# Shaping a Minibinder for an Arginine-Rich Interleukin Surface

A protein surface that mixes positive charges with nonpolar side chains poses a double problem. Covering the nonpolar groups is favorable, but drawing the neighboring charges out of water is costly unless they find new partners. The target here, an interleukin family protein from a jawed vertebrate, offered such a site, with arginines scattered among hydrophobic and small polar residues along its helices.

Target sequence: MMKTMGCFSYLLALPFVFAITFSEGRKLRFGVCELSGTSLQEIKTYFDVIRGTVQDQDHVTDTVLLKKILLHNVPALESCCLLRHLLRFYVENVFRHYQATNPLLRRKTSSLSNSFLSVKTTLRQCHDQKKCACGAEANRRLELLREEYEKLDRDTAAIKALGEMDILFNWMEKAKN

Starting minibinder of 63 residues: MSQEKFDEALKEYLEKKEQFLKEKKDILSNSSKSISQKAEDLEMIFPPFLFWYRYFIDSAQED

All structures and effects were derived by computation, and none was measured in the laboratory. Each mutant was made from the current lead, initially the starting design, and compared with it. Substitutions, always in the binder, were carried forward only when they improved the prediction.

## Mutant 1: Phe20→Tyr

Phe20, in the binder's first helix, had no steady contact with the target. Adding a hydroxyl to its ring left predicted binding about the same. Tyrosine found no steady partner either, which probably explains the indifference.

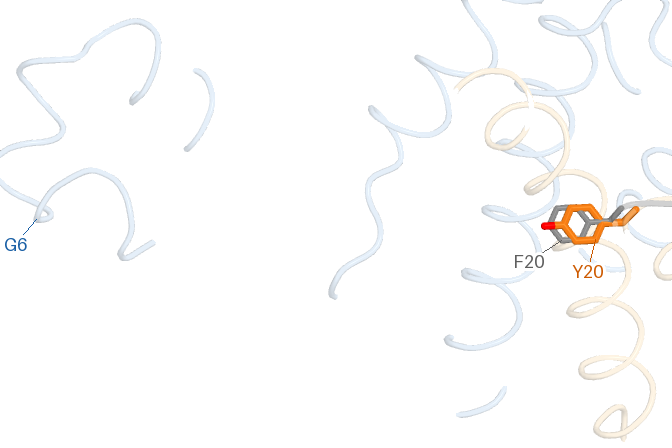
Phe20→Tyr is shown with the old side chain in gray, the new one in orange and target Gly6 in blue. The close-ups each come from a single predicted structure, whose polar contacts are dashed; the text follows the consensus of the predictions, so the two can differ.

## Mutant 2: Phe51→Lys

From the binder's second helix, Phe51 nestled against target Val91, Phe95, Arg96, Ser113 and Leu117 and made a backbone hydrogen bond to Asn114. Lysine was predicted to diminish binding severely. No reliable pose emerged, plausibly because a positive charge had replaced a ring in a largely nonpolar patch beside an arginine.

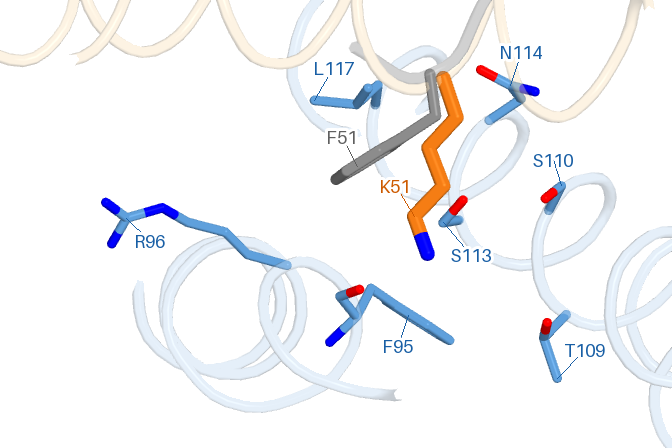
Phe51→Lys is laid onto the earlier pose, with target Phe95, Arg96, Ser113, Asn114 and Leu117.

## Mutant 3: Phe51→Leu

Leucine replaced the same ring, which had spanned target Val91, Phe95 and Leu117. The substitution was predicted to diminish binding. The pose shifted, and leucine lay against target Ser110, Ser113 and Asn114, leaving the nonpolar partners behind. Hydrophobicity alone was apparently insufficient without the ring's size and shape.

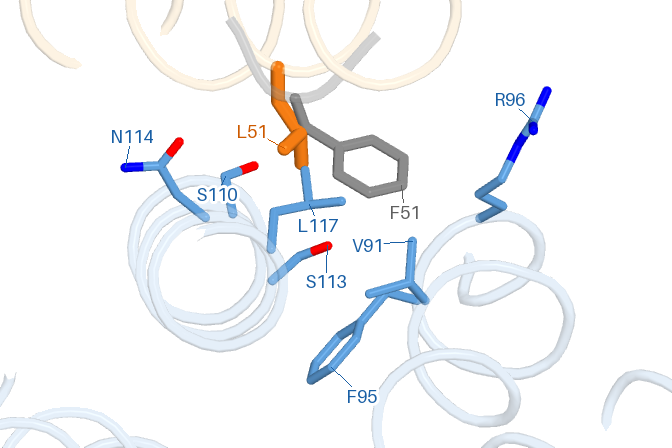
Phe51→Leu appears among target Val91, Phe95, Ser110, Ser113, Asn114 and Leu117.

## Mutant 4: Pro47→Gln

Binder Pro47, in the second helix, formed a backbone hydrogen bond to target Asn114. Glutamine made little difference to predicted binding. It kept that bond, added another to Asn114 and rested on target Ser110. The new bond may merely have replaced one with water.

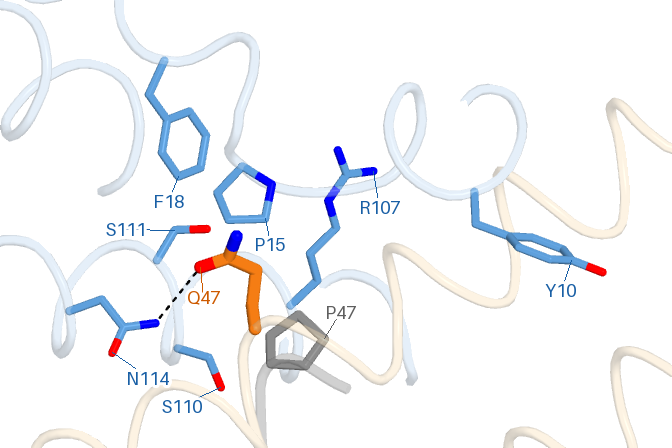
Pro47→Gln is drawn with target Arg107, Ser110, Ser111 and Asn114.

## Mutant 5: Met44→Trp/Phe51→Asp

In the binder's second helix, Met44 had leaned on target Pro103 and Arg107, while Phe51 had covered the nonpolar patch. Together, the substitutions were predicted to diminish binding sharply. The binder could not be placed with confidence. Burying a carboxylate at position 51 would be costly, but the effects of the two changes could not be separated.

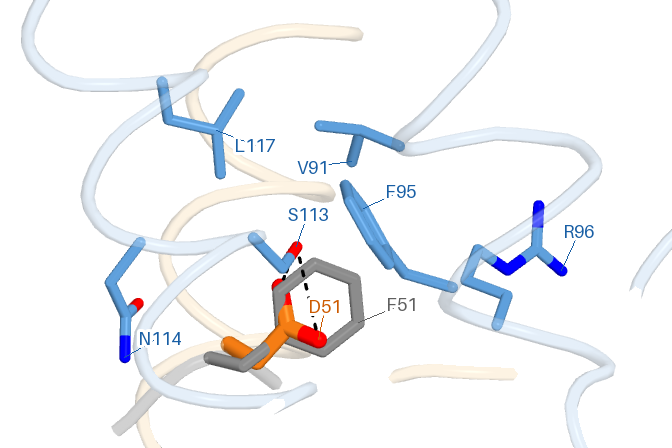
Phe51→Asp is shown with target Val91, Phe95, Arg96 and Leu117.

## Mutant 6: Tyr55→Arg

One helical turn beyond Phe51, binder Tyr55 lay against target Val91 and Arg96. Predicted binding was greatly diminished with arginine here. There was no trustworthy pose to inspect, though lost ring packing and repulsion from the target's arginines were reasonable suspects.

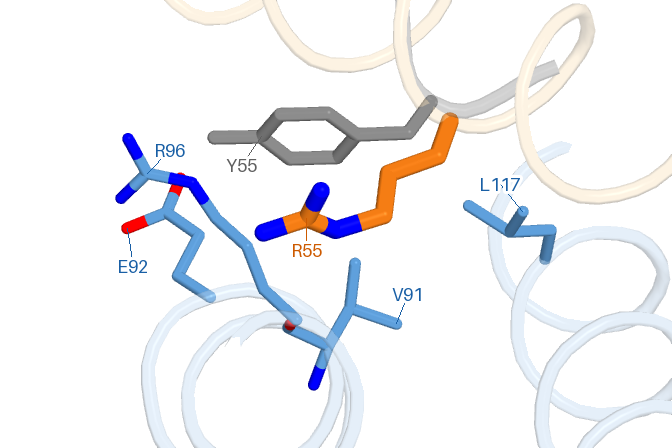
Tyr55→Arg is laid onto the earlier pose beside target Val91, Glu92, Arg96 and Leu117.

## Mutant 7: Tyr55→Glu

A negative charge next replaced the ring that touched target Val91 and Arg96. Glutamate was predicted to diminish binding. The binder adopted a different pose, in which Glu55 formed salt bridges with target Arg84 and Arg88 and contacted Lys120. Charge pairing seemingly could not make up for the original packing.

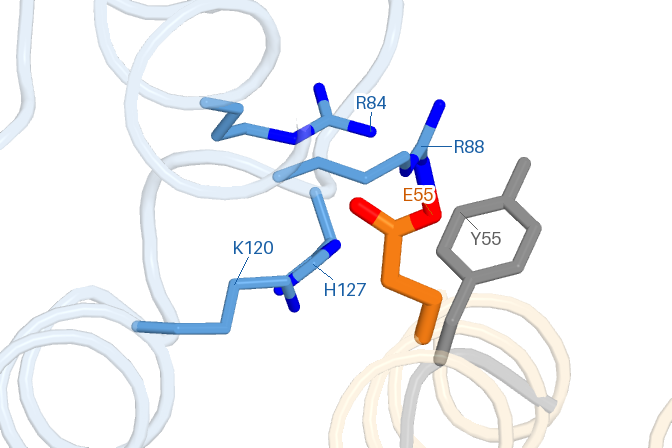
Tyr55→Glu appears with target Arg84, Arg88 and Lys120, the old binder laid onto the new pose.

## Mutant 8: Pro47→Asn/Tyr55→Leu

Binder Pro47 had bonded through its backbone to target Asn114, and Tyr55 had touched target Val91 and Arg96. The pair of substitutions was predicted to be roughly neutral. Asn47 kept the backbone bond, Leu55 reached only Arg96, and binder Glu8 lost its salt bridge to that arginine. Position 55 appeared to tolerate a nonpolar replacement better than a charged one, although Asn47 complicated the comparison.

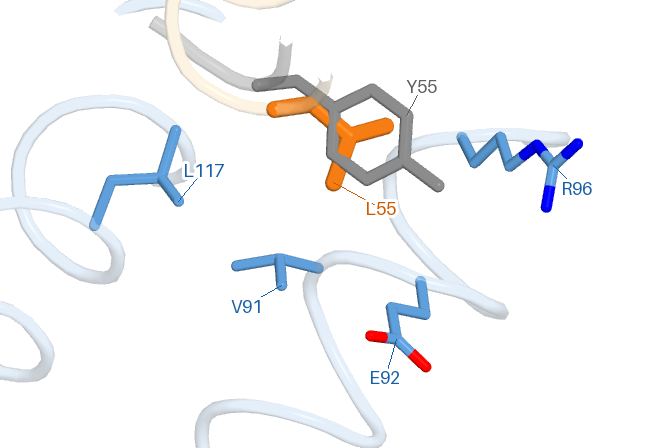
Tyr55→Leu is drawn beside target Val91, Glu92, Arg96 and Leu117.

## Mutant 9: Pro47→Thr

Threonine, small and branched, replaced the proline whose backbone bonded to target Asn114. Predicted binding hardly moved. The bond persisted and the side chain met target Ser110, suggesting that this position contributed mainly through its backbone.

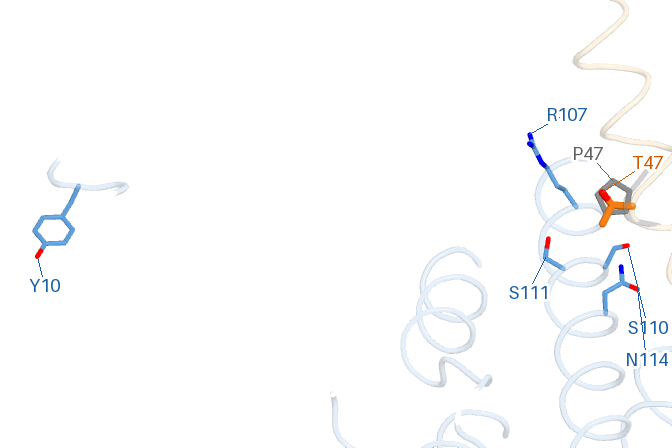
Pro47→Thr is shown with target Arg107, Ser110, Ser111 and Asn114.

## Mutant 10: Phe51→Thr

Threonine was next placed where the binder's ring had met target Val91, Phe95 and Leu117. This change was predicted to diminish binding. Thr51 hydrogen-bonded to target Asn114 and the backbone of Ser110, while binder Pro47 and Leu50 lost their contacts with Asn114. The polar bonds were probably poor compensation for the lost aromatic packing.

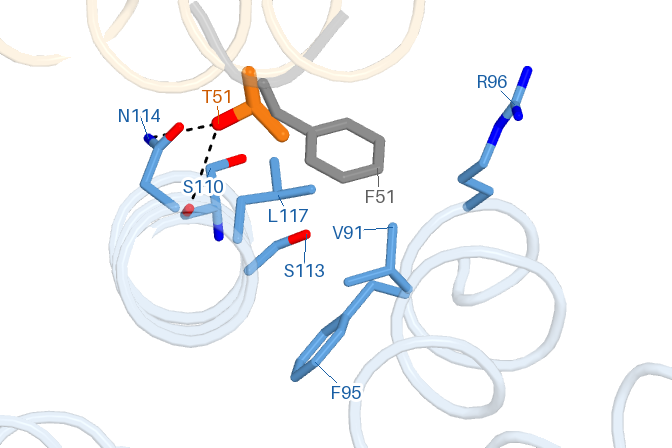
Phe51→Thr appears among target Val91, Phe95, Ser110, Asn114 and Leu117.

## Mutant 11: Phe46→Trp

Phe46 belonged to the binder's second helix but made no lasting target contact. Enlarging it was predicted neither to boost nor to diminish binding appreciably. Tryptophan also went without a steady partner, so its extra surface presumably went unused.

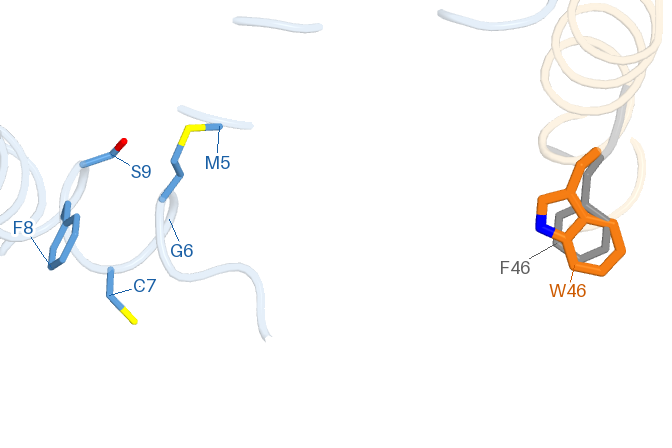
Phe46→Trp is drawn with target Met5 through Ser9.

## Mutant 12: Asp58→Tyr

Late in the second helix, binder Asp58 touched target Leu117 and formed a salt bridge with Lys120. With tyrosine, predicted binding stayed about level. The new side chain lay against both residues and hydrogen-bonded to target Glu92, perhaps an even trade for the salt bridge.

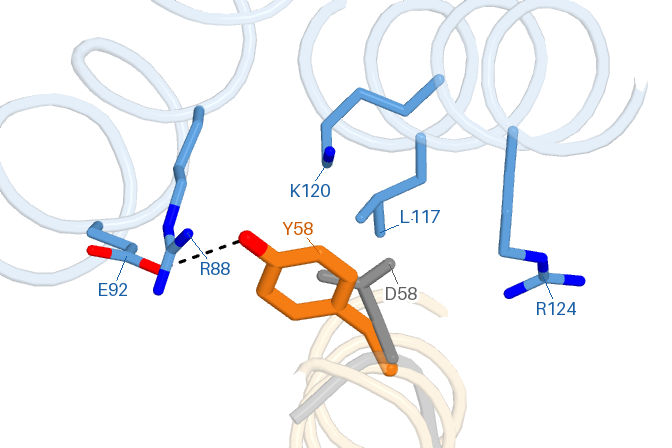
Asp58→Tyr is shown with target Glu92, Leu117, Lys120 and Arg124.

## Mutant 13: Arg54→Met

Binder Arg54, also in the second helix, rested on target Leu117 and hydrogen-bonded to Ser118 and the backbone of Asn114. Methionine had no appreciable predicted effect. It fitted against the same residues without hydrogen bonds, implying that a long nonpolar chain could serve about as well.

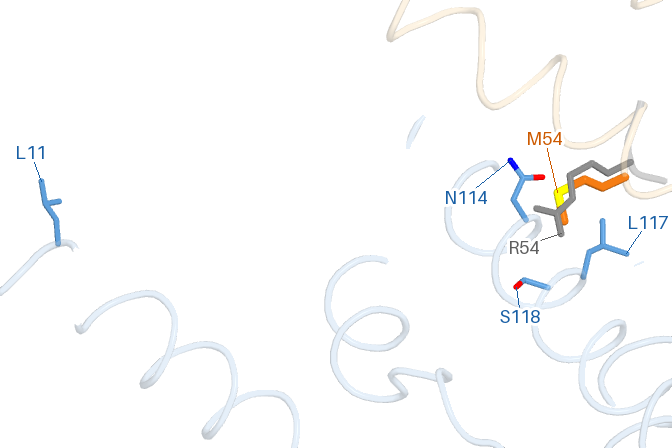
Arg54→Met appears beside target Asn114, Leu117 and Ser118.

## Mutant 14: Glu12→Gln

From the first helix, binder Glu12 formed a salt bridge with target Arg96. Removing its charge left predicted binding essentially unchanged. Glutamine hydrogen-bonded to Arg96, the salt bridge from binder Glu8 disappeared, and binder Tyr55 gained contacts with target Glu92. Either these changes balanced or the salt bridges had contributed little.

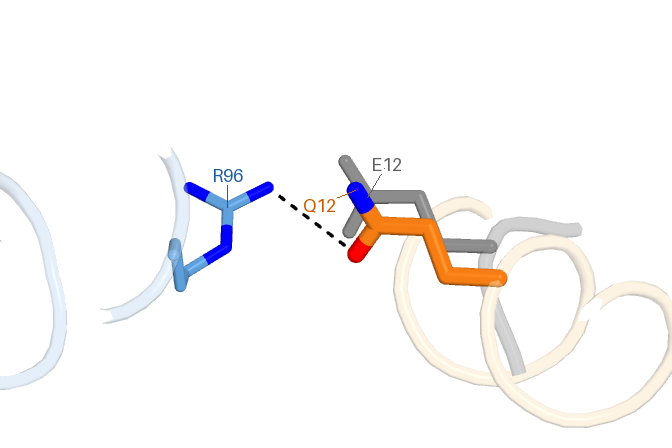
Glu12→Gln is drawn with target Arg96.

## Mutant 15: Pro47→Asn/Tyr55→Phe

Asparagine replaced the proline bonded to target Asn114, while the ring lying on target Val91 and Arg96 lost its hydroxyl. The combination was predicted to boost binding and became the current lead.

Asn47 preserved the backbone bond, and Phe55 settled against target Arg88, Val91, Glu92 and Arg96. Arg88 also gained a salt bridge with binder Asp58 and a hydrogen bond with binder Ser59, although binder Glu8 lost its bridge to Arg96. Mutant 8 differed only in having leucine at position 55, so phenylalanine was preferred to leucine in this background, probably for its broader packing surface. Whether Asn47 also helped remained unresolved.

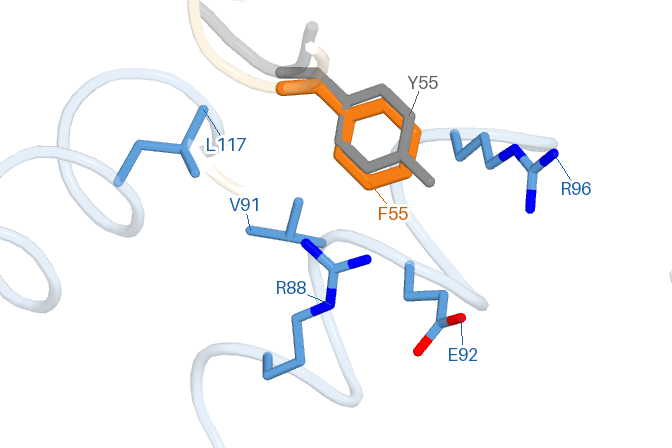
Tyr55→Phe is shown among target Arg88, Val91, Glu92 and Arg96.

## Mutant 16: Ala9→Leu

Ala9, in the first helix of the current lead, had no steady target contact. A boost in binding was predicted for leucine, which was carried forward with Asn47 and Phe55. It only grazed target Arg96, and binder Lys5 came close to that like charge. These contacts did not readily explain the gain.

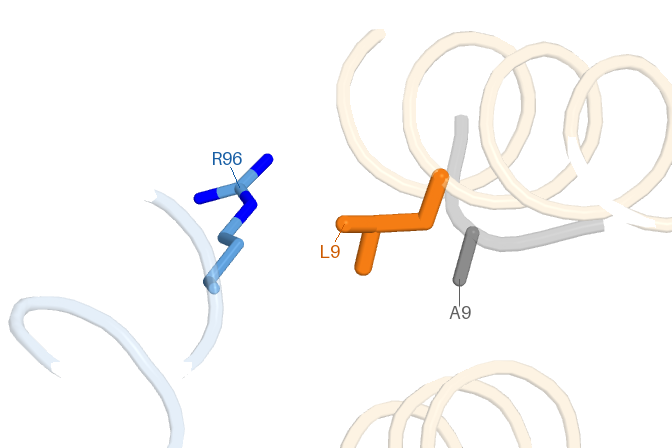
Ala9→Leu appears with target Arg96.

## Mutant 17: Pro48→Ala

Binder Pro48, in the second helix, sat against target Arg106 and Ser110. Alanine was predicted to boost binding and joined the current lead. It scarcely reached either residue, but binder Glu23 gained a salt bridge to target Arg106, and binder Arg54 added a hydrogen bond to target Asn114.

Meanwhile, binder Glu43 lost its salt bridge to target Arg107, and binder Phe55 and Asp58 lost their contacts with target Arg88. Proline lacks the amide hydrogen used in helical bonding, so alanine may have allowed a more regular helix to settle differently on the target.

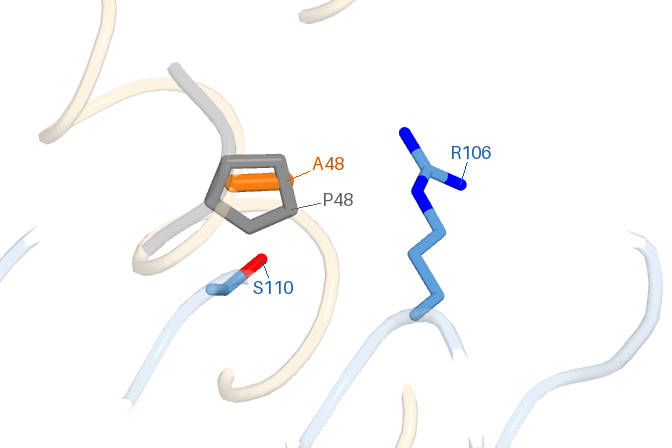
Pro48→Ala is drawn with target Arg106 and Ser110.

## What the target wants from a binder

The best design was mutant 17, carrying Ala9→Leu/Pro47→Asn/Pro48→Ala/Tyr55→Phe. Together these substitutions were predicted to boost binding greatly over the start, and the interface was modelled with confidence.

Final sequence: MSQEKFDELLKEYLEKKEQFLKEKKDILSNSSKSISQKAEDLEMIFNAFLFWYRFFIDSAQED

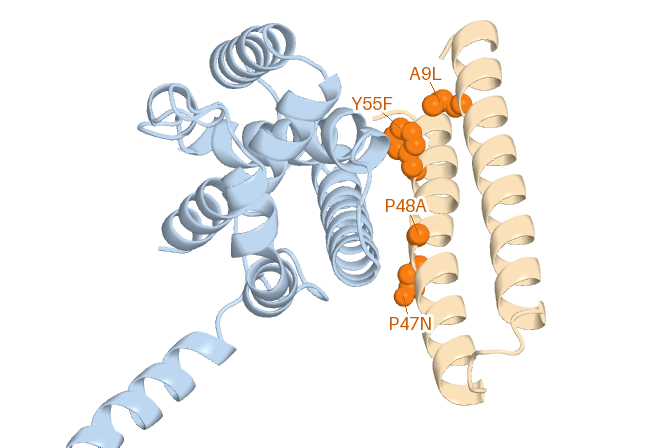
The final complex is shown with the target in pale blue, the binder in pale orange and side chains that differ from the start as orange spheres.

The predictions favored an aromatic center on the binder's second helix. Position 51 did best with phenylalanine, spanning target Val91, Phe95 and Leu117, and every replacement tried fared worse. Position 55 suited an uncharged side chain able to lie along target Arg96, with phenylalanine, accompanied by Asn47, the best option tested. Alanine was preferred to proline at position 48, and leucine to alanine at position 9, although neither made much direct contact.

Around this center, binder Met44 and Trp52 rested against target arginines, while binder Glu12, Glu23 and Asp58 paired with target Arg96, Arg106, and both Lys120 and Arg124, respectively. The periphery was forgiving where tested, since positions 12, 47, 54 and 58 all accepted different chemistry. The predictions argued against charges at positions 51 and 55 and against smaller side chains at position 51. Even on this positively charged surface, they favored keeping the rings at the center and leaving charge pairing to the rim.